The target is the UDP-glycosyltransferase 71A15-like protein from Prunus, or possibly one domain of it, and the binder is an 80-residue minibinder. Every structure and every effect on binding described here is computed rather than measured.

Target sequence: MRRLVFIPGPGIGHLLSTVEIAKQLAARDHQLFITFLIMKLPFDQLFTNTDASISRRINFINLPEAHVDTQNTGPSSFFKTFVENHKTHVRAAVSESSIQSESNQARLAGLVVDMFCTTMIDVADEFGVPSYVFFTSNAGVSRSCSTSKRFETSMARTRLS

Starting design: SFFFIIILENRPIKGKDIVQLYVPPELEEEVTRFLREQGFRARKYKKDGGFIFVVFFDDDDEDDEDIVEELVPGAEEVDN

A model of the two together, with the target as the first chain:
Amino acid sequence: MRRLVFIPGPGIGHLLSTVEIAKQLAARDHQLFITFLIMKLPFDQLFTNTDASISRRINFINLPEAHVDTQNTGPSSFFKTFVENHKTHVRAAVSESSIQSESNQARLAGLVVDMFCTTMIDVADEFGVPSYVFFTSNAGVSRSCSTSKRFETSMARTRLS
Amino acid sequence: SFFFIIILENRPIKGKDIVQLYVPPELEEEVTRFLREQGFRARKYKKDGGFIFVVFFDDDDEDDEDIVEELVPGAEEVDN
């Protein structure tokens, strides 16, 4: 059994788009566990999963809030600094036994990070696991999910397809 | 409406805030558009029937040419 830790970009739109992909991955691979680490935007509510169609192998963790010192951070740097200030919370969450799975059988297999959150690749390096970068596009056009050859090869050992 | 997710792997230079993305030809347009629309600083190269994007997350571009030559030596840069 393998666990991927997903770090979507801050905001509900990024989260929901990524959840739809995670549902497809979990449906194709019954040995795959997915843990979301959620960065809450200021003034947003904490995420609570109310969708019963989401697999029990997908769980969600709301990260502790991170503060940005607006006196020393200009508007153009706010988002980058906001994400960076969550890194210590991401590191803590990945290191906790709650991410390692309830049975120790789901090993940390990698971090999957949004293009806005590539600073979190450092955390993957610290734990000696691969990192994968993703983004989502809401273009209103029918398109399939595309994954890198290296990602598919890495996941093939856990799939019967 | 549909979303698509491109899952790419890279950390080419340890300690640098840079990502090197191998992108197959069928995804080149979408990745180019995304990087442009979101304001990422990136350079695109042809290699081995696909594309390599070097995405710079640092604001300091002083070393960009040296970094590119290390990551994609002799590769043909492609304009958007």
């Amino acid at each position: 059994m393998r666990r991927l830790v997903f770090i979507p970009g801050p905001g509900i739109g990024h989260l929901l788009s990524t959840v739809e992909i995670a549902k497809q991955l979990a449906a194709r691979d019954h040995q795959l566990f997915i843990t979301f680490l959620i960065m809450k935007l200021p003034f947003d509510q904490l995420f609570t999963n109310t969708d019963a169609s989401i697999s029990r192998r997908i769980n969600f963790i709301n990260l502790p809030e991170a503060h940005v010192d607006t006196q020393n951070t200009g508007p153009s740097s706010f988002f980058k600094t906001f994400v960076e200030n969550h890194k210590t919370h991401v590191r803590a969450a990945v290191s906790e036994s709650s991410i390692q799975s309830e049975s120790n059988q789901a090993r940390l297999a990698g971090l999957v990070v949004d293009m806005f959150c590539t600073t979190m690749i450092d955390v993957a390096d610290e734990f000696g696991v691969p990192s994968y970068v993703f983004f989502t596009s809401n273009a209103g056009v029918s398109r399939s999910c595309s994954t890198s050859k290296r990602f598919e090869t890495s996941m093939a050992r856990t799939r019967l397809s | 409406s549909f979303f698509f997710i491109i899952i790419l792997e890279n950390r080419p230079i340890k300690g640098k805030d840079i990502v090197q993305l191998y992108v197959p030809p069928e995804l080149e347009e979408e990745v180019t558009r995304f990087l442009r629309e979101q304001g990422f600083r990136a350079r695109k190269y042809k290699k081995d029937g696909g594309f390599i994007f070097v995405v710079f997350f640092d604001d300091d571009d002083e070393d960009d040419e040296d970094i590119v030559e290390e990551l994609v030596p002799g590769a043909e840069e492609v304009d958007n």

The binder's first strand lies along a target strand, with binder I6 and L8 making backbone hydrogen bonds to target F135 and V133. Binder F34, Q38 and F40 cover the patch around target M115 and F116, while binder R11 and E9 form salt bridges with target D122 and R150. Substitutions always refer to the binder.

Q: What does F3Y+I7F do? Binder F3 touches target S17 and N138. Binder I7 touches target Y132, T147 and F151 and pairs its backbone with S146 and S148.

A: This step is predicted to weaken binding, and the starting design stays. No reliable pose emerges. A ring at position 7 may crowd the strand, but the added hydroxyl at position 3 could also matter.

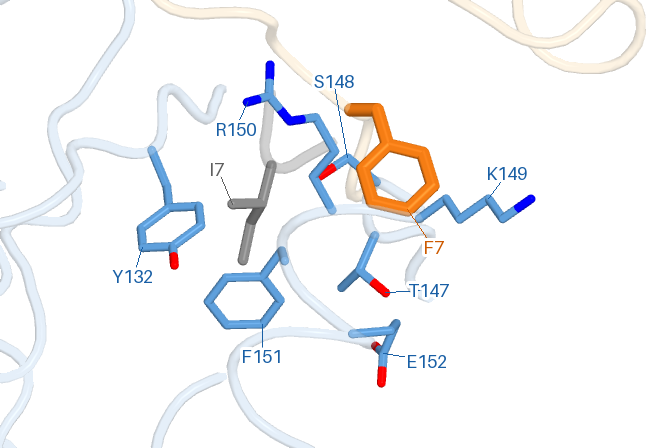
I7F on the earlier pose near target Y132, T147 and F151, with the old side chain gray, the new one orange and target residues blue. Throughout, dashed lines are the polar contacts of just the one model drawn; the description keeps to bonds found in a majority of the models.

Q: How does I5A+I6Y+P12R fare? Binder I5 touches target I21, F134 and T136 and pairs with the S146 backbone. Binder I6 lies against and pairs with target F135, and P12 has no steady partner.

A: Predicted affinity rises sharply, making this the best design so far. In a shifted pose, binder A5 still meets target I21 and F134, Y6 keeps the backbone bond to F135, and R12 forms salt bridges with D122 and D125. Binder N10 now pairs with target S131 and L8 reaches F135, although E9 loses its salt bridge. A positive charge beside the aspartates and extended strand pairing are plausible reasons, but no substitution can be credited alone.

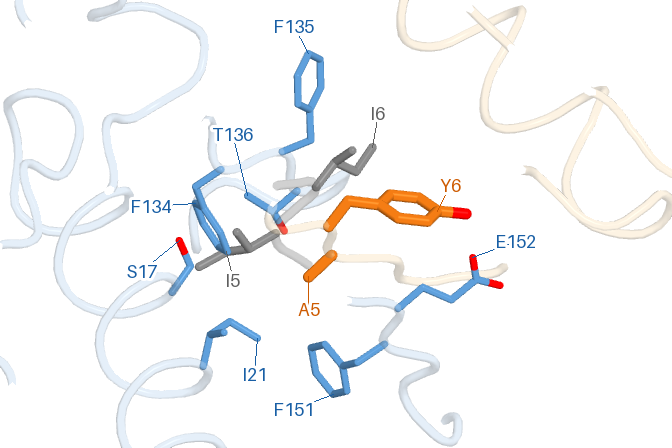
I5A and I6Y near target I21, F134 and F135.

Q: With those substitutions carried forward, what follows from I7Y+E9Q+D17F? Binder I7 now sits against target F6, Y132, F134 and M155, E9 against Y132, and D17 against I121.

A: The variant scores far below the best design so far and cannot be placed with confidence. A second aromatic replacement for I7 suggests a poor fit in this hydrophobic site, though removing two negative charges may contribute.

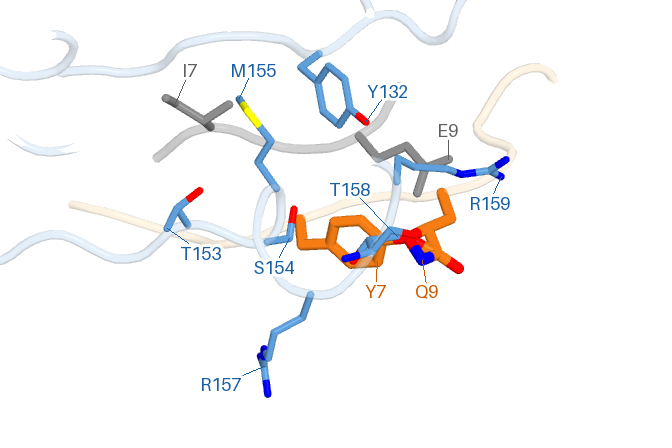
I7Y and E9Q on the earlier pose, near target Y132 and M155.

Q: What about F2M+A5E+E26K? Binder F2 grazes target S137, A5 touches I21 and F134, and E26 has no lasting contact.

A: The step is predicted to be neutral and is not kept. Binder M2 still only brushes target S137, K26 stays free, and E5 touches I21 and T136. Position 5 apparently has room for a longer, charged side chain.

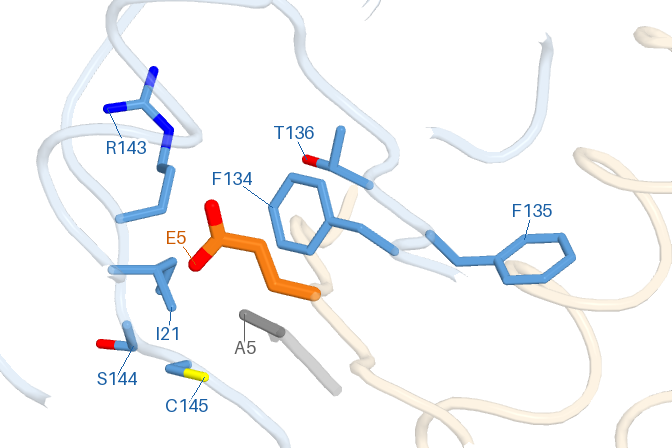
A5E near target I21, F134 and T136.

Q: What is the effect of A5H+I7V+F34P? Binder A5 and I7 share target F134 as a partner, and F34, in the first helix, touches M115 and S137.

A: The calculation strongly disfavors it and gives no trustworthy pose. Proline lacks the backbone NH that a helix needs, so it is a natural suspect. The shorter valine or bulkier histidine could also disturb packing.

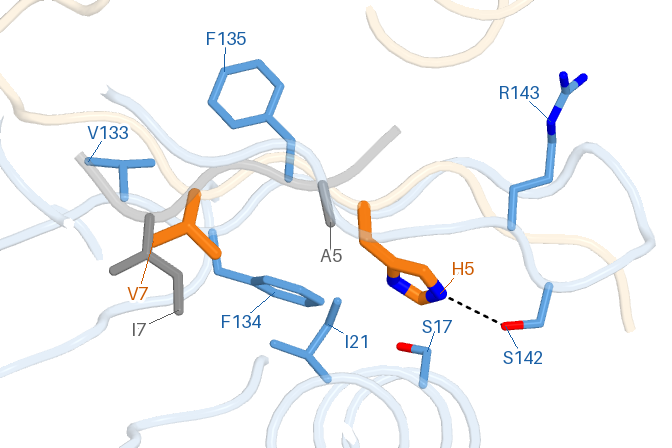
I7V and A5H near target I21, V133 and F134.

Q: How does F4L+F57N compare? Binder F4 rests on target S137, and its backbone hydrogen-bonds to T136 and S137. Binder F57 lies against target T118, V133 and F135.

A: Predicted affinity falls steeply, and the binder's position becomes uncertain. A small polar asparagine would cover target V133 and F135 poorly, though F4L may share the cost.

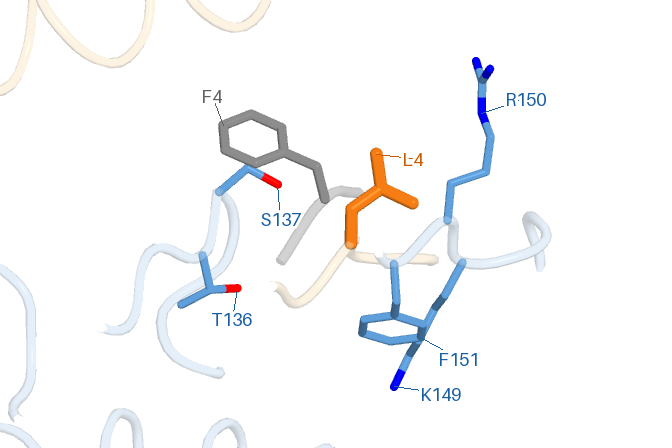
F4L on the earlier pose, near target T136 and S137.

Q: What happens with F34A+F40L? Binder F34 touches target M115 and S137, and F40 touches M115 and F116.

A: This is predicted to weaken binding greatly. Binder A34 meets target F135 instead, L40 only skims F116, and N10 loses its backbone pairing with S131. Neither new residue holds target M115, so the likely cost is lost hydrophobic burial.

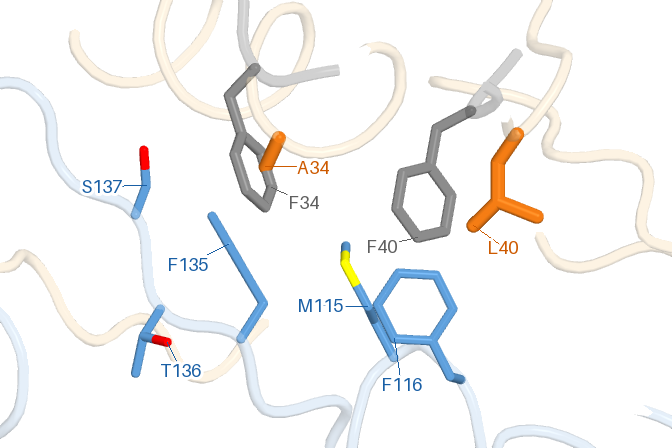
F34A and F40L near target M115, F116 and F135.

Q: Where does F3M+L8F rank? Binder F3 lightly contacts target T136 and S137. Binder L8 pairs with the target V133 backbone and leans on F135.

A: It scores well below the best design so far. The pose moves, binder M3 reaches target S17, and F8 keeps the backbone bond but loses F135. Binder F4 also loses its bond to target T136. A rigid ring may fit beside the paired strands less well than leucine.

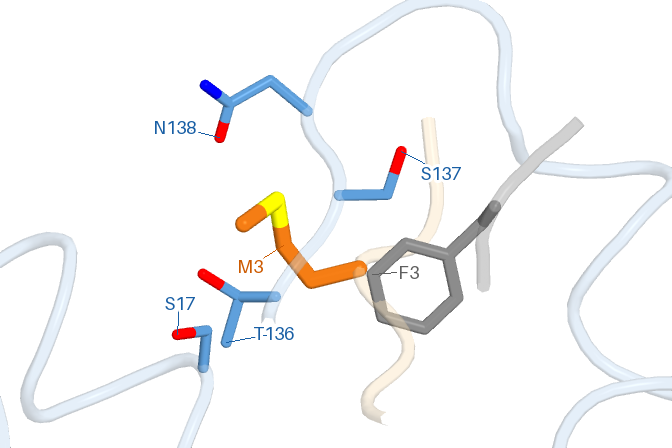
F3M near target S17, T136 and S137, with the old binder laid onto the new pose.

Q: What does F4L+F34L do? Binder F4 bonds through its backbone to target T136 and S137, and F34 contacts M115 and S137.

A: The step is predicted to be deleterious. Binder L4 preserves the contacts of F4, but L34 trades target M115 for F135, while binder L8, V19 and F57 all lose F135. This points tentatively to rearranged packing around position 34. Since F4L yields a pose here, F57N also looks the likelier problem in the earlier pair.

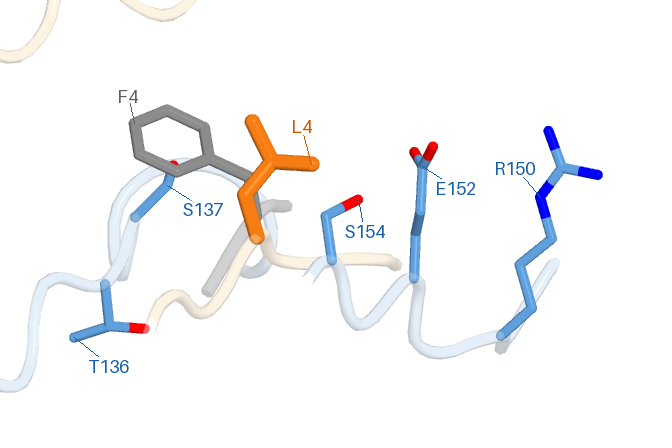
F4L near target T136 and S137.

Q: How does S1D+F3M+F57A fare? Binder S1 has no steady contact, F3 grazes target T136 and S137, and F57 covers T118, V133 and F135.

A: Predicted affinity falls a long way, with no dependable pose. F3M allowed a pose before, whereas both variants lacking binder F57 have none. That suggests its ring helps seat the binder, although S1D is not tested separately.

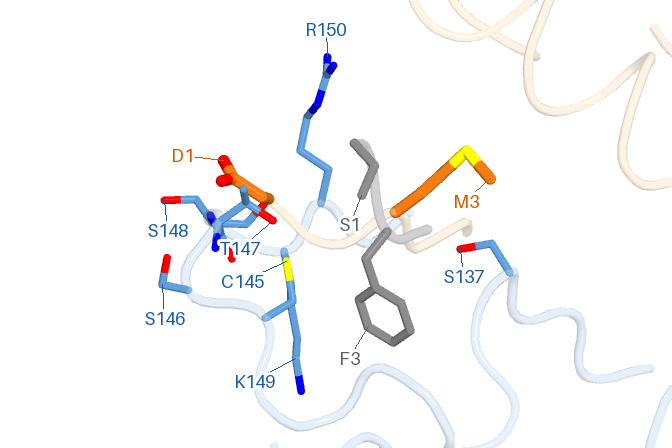
F3M and S1D on the earlier pose, near target S137, T147 and R150.

Q: What comes of P24K+E26I+F34Y? Binder P24 and E26 make no regular target contact, while F34 meets target M115 and S137.

A: It is heavily disfavored by the calculation. The pose shifts, with binder Y34 against target M115, F135 and T136, K24 just reaching R157 and T158, and I26 brushing R150. Burying a hydroxyl or bringing lysine near arginine could be costly, but the contacts do not settle the cause.

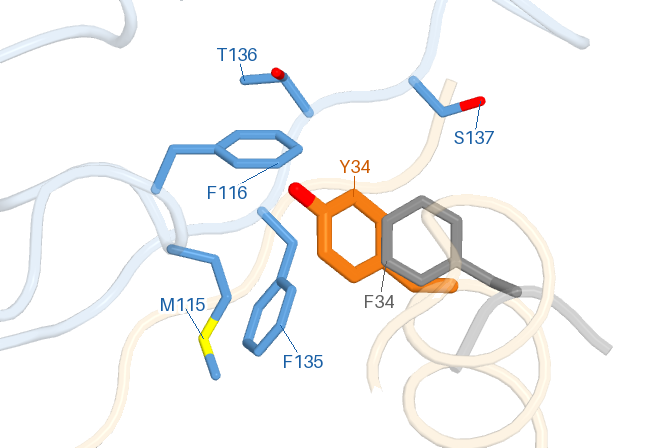
F34Y near target M115, F135 and T136.

Q: What about Y22F+Q38R? Binder Y22 has no steady partner, and Q38 lies against target F116.

A: Predicted affinity is essentially unchanged, so the best design so far stands. Binder F22 remains out of contact and R38 still meets target F116. Glutamine and arginine can both lay their methylene groups against a ring, which may explain the tolerance.

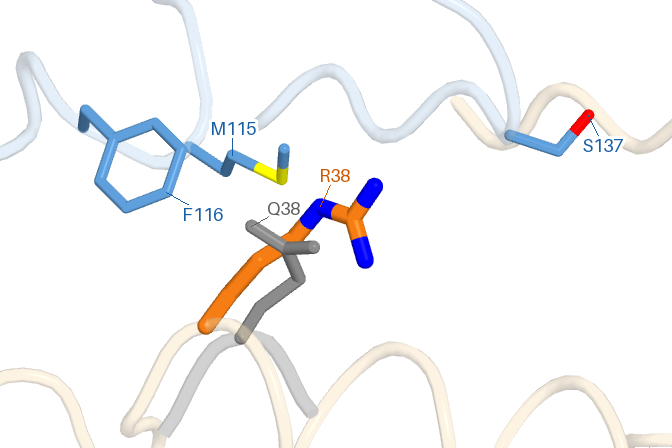
Q38R near target M115 and F116.

Q: What is the effect of F4N+R12P+Q38Y? Binder F4 bonds to target T136 and S137, R12 forms salt bridges with D122 and D125, and Q38 touches F116.

A: Binding is predicted to weaken severely, and no pose is convincing. Proline cannot make the arginine's salt bridges and suits a strand poorly, which offers one explanation. The other substitutions cannot be excluded.

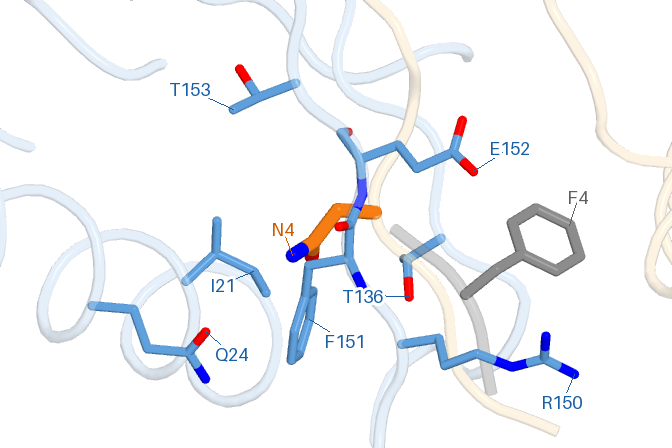
F4N on the earlier pose, near target T136 and R150.

Q: How does F2Q+F4V compare? Binder F2 is only just in reach of target S137, while F4 rests on S137 and bonds to it and T136.

A: It scores below the best design so far. Binder Q2 touches target S142, and V4 keeps the S137 backbone pairing but loses the other contacts of F4. Valine's branching close to the backbone may not suit this loop.

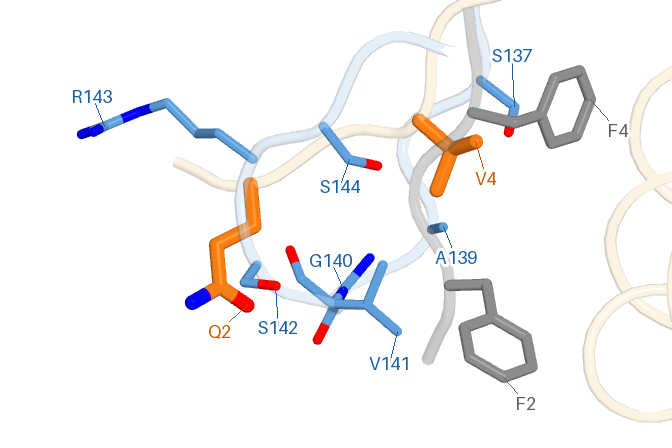
F4V and F2Q near target S137 and S142.

Q: What follows from Y6L+E26W? Binder Y6 pairs with the target F135 backbone, and E26 has no steady contact.

A: The step is predicted to be strongly deleterious. Binder L6 keeps the pairing and W26 finds no partner. Binder Q38 gains target M115, while F4 loses its bond to T136. These small differences do not explain so large a drop.

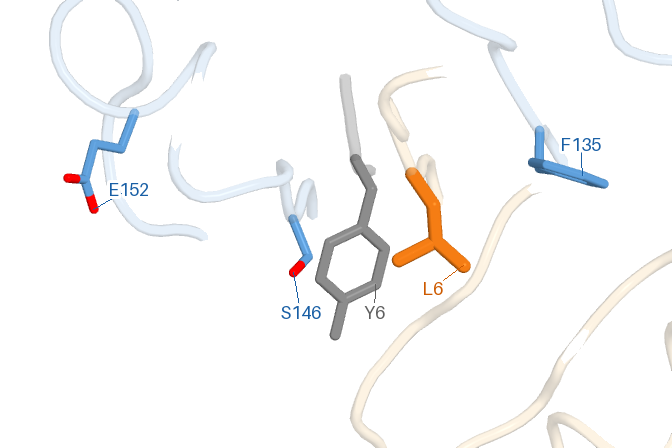
Y6L near target F135, S146 and E152.

Q: Where does F4N+D17N rank? Binder F4 contacts target T136 and S137, and D17 touches I121.

A: It is predicted to strengthen binding and becomes the best design so far. Binder N4 only brushes target F135, T136, S137 and R150, N17 stays against I121, and F3 settles onto S137. The contacts do not clearly account for the gain. Removing a negative charge near target D122 and D125 might help, but neither substitution is isolated. The earlier loss with F4N now seems more likely to come from R12P or Q38Y.

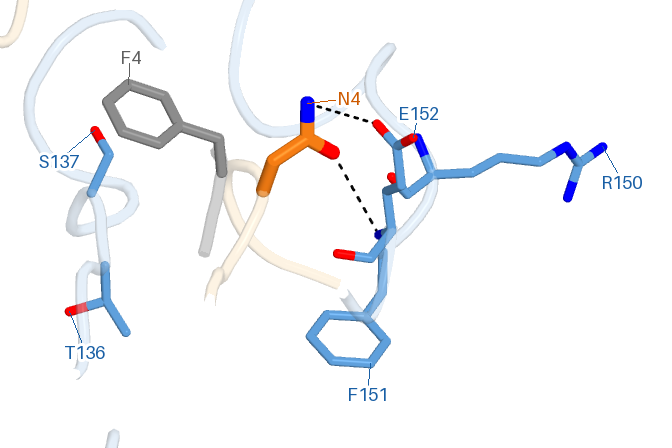
F4N near target T136, S137 and R150.

Q: With both asparagines retained, what does N4E+L8F+V19M do? Binder N4 grazes the target around T136 and S137, while L8 and V19 each contact V133 and F135.

A: Predicted affinity falls sharply. In a shifted pose, binder E4 pairs with target S137 and touches R143, F8 keeps the contacts of L8, and M19 trades V133 for M115. Binder F34 loses target T136 and F40 loses F135. Larger side chains at positions 8 and 19 may displace the binder, consistent with the earlier shift with L8F.

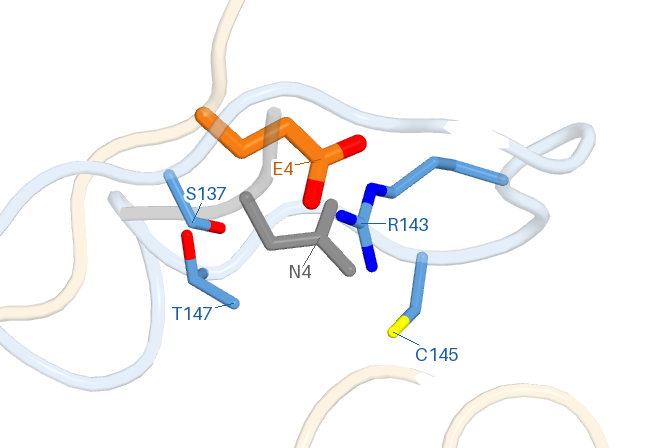
N4E near target S137 and R143, with the old binder laid onto the new pose.

The best design overall carries F4N+I5A+I6Y+P12R+D17N. It scores far above the start and has a confidently predicted interface.

Final design: SFFNAYILENRRIKGKNIVQLYVPPELEEEVTRFLREQGFRARKYKKDGGFIFVVFFDDDDEDDEDIVEELVPGAEEVDN

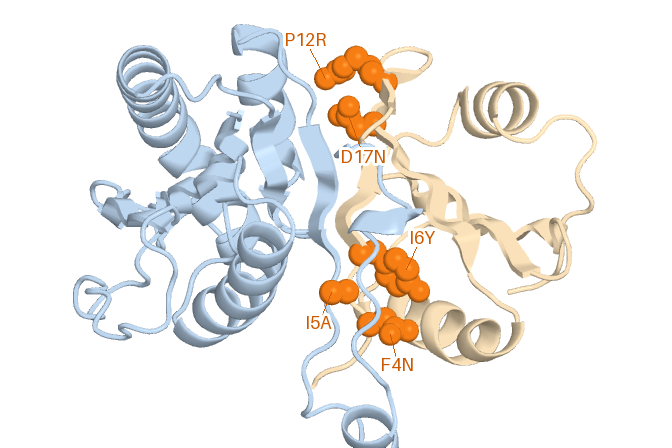
The final complex, with the target pale blue, the binder pale orange and side chains that differ from the start as orange spheres.

The predictions favor a binder that pairs with the target's strand, joining the backbones of binder Y6, L8 and N10 to target F135, V133 and S131. Around that strand they favor moderately sized hydrophobic residues: binder I7 against target Y132 and F134, and L8 and V19 against V133 and F135. Phenylalanines at binder positions 34, 40 and 57 cover the surface formed by target M115, F116, T118 and F135. Binder R12 supplies positive charge for target D122 and D125, neutral N17 sits by I121, and D59 forms a salt bridge with K80.

Binder position 5 appears to accept alanine or glutamate, and position 38 glutamine or arginine. The calculation disfavors variants with rings at positions 7 or 8, proline at 12 or 34, leucine at 6, or replacements for the phenylalanines at 34, 40 and 57. Because every step combines substitutions, these preferences remain inferences about the individual positions.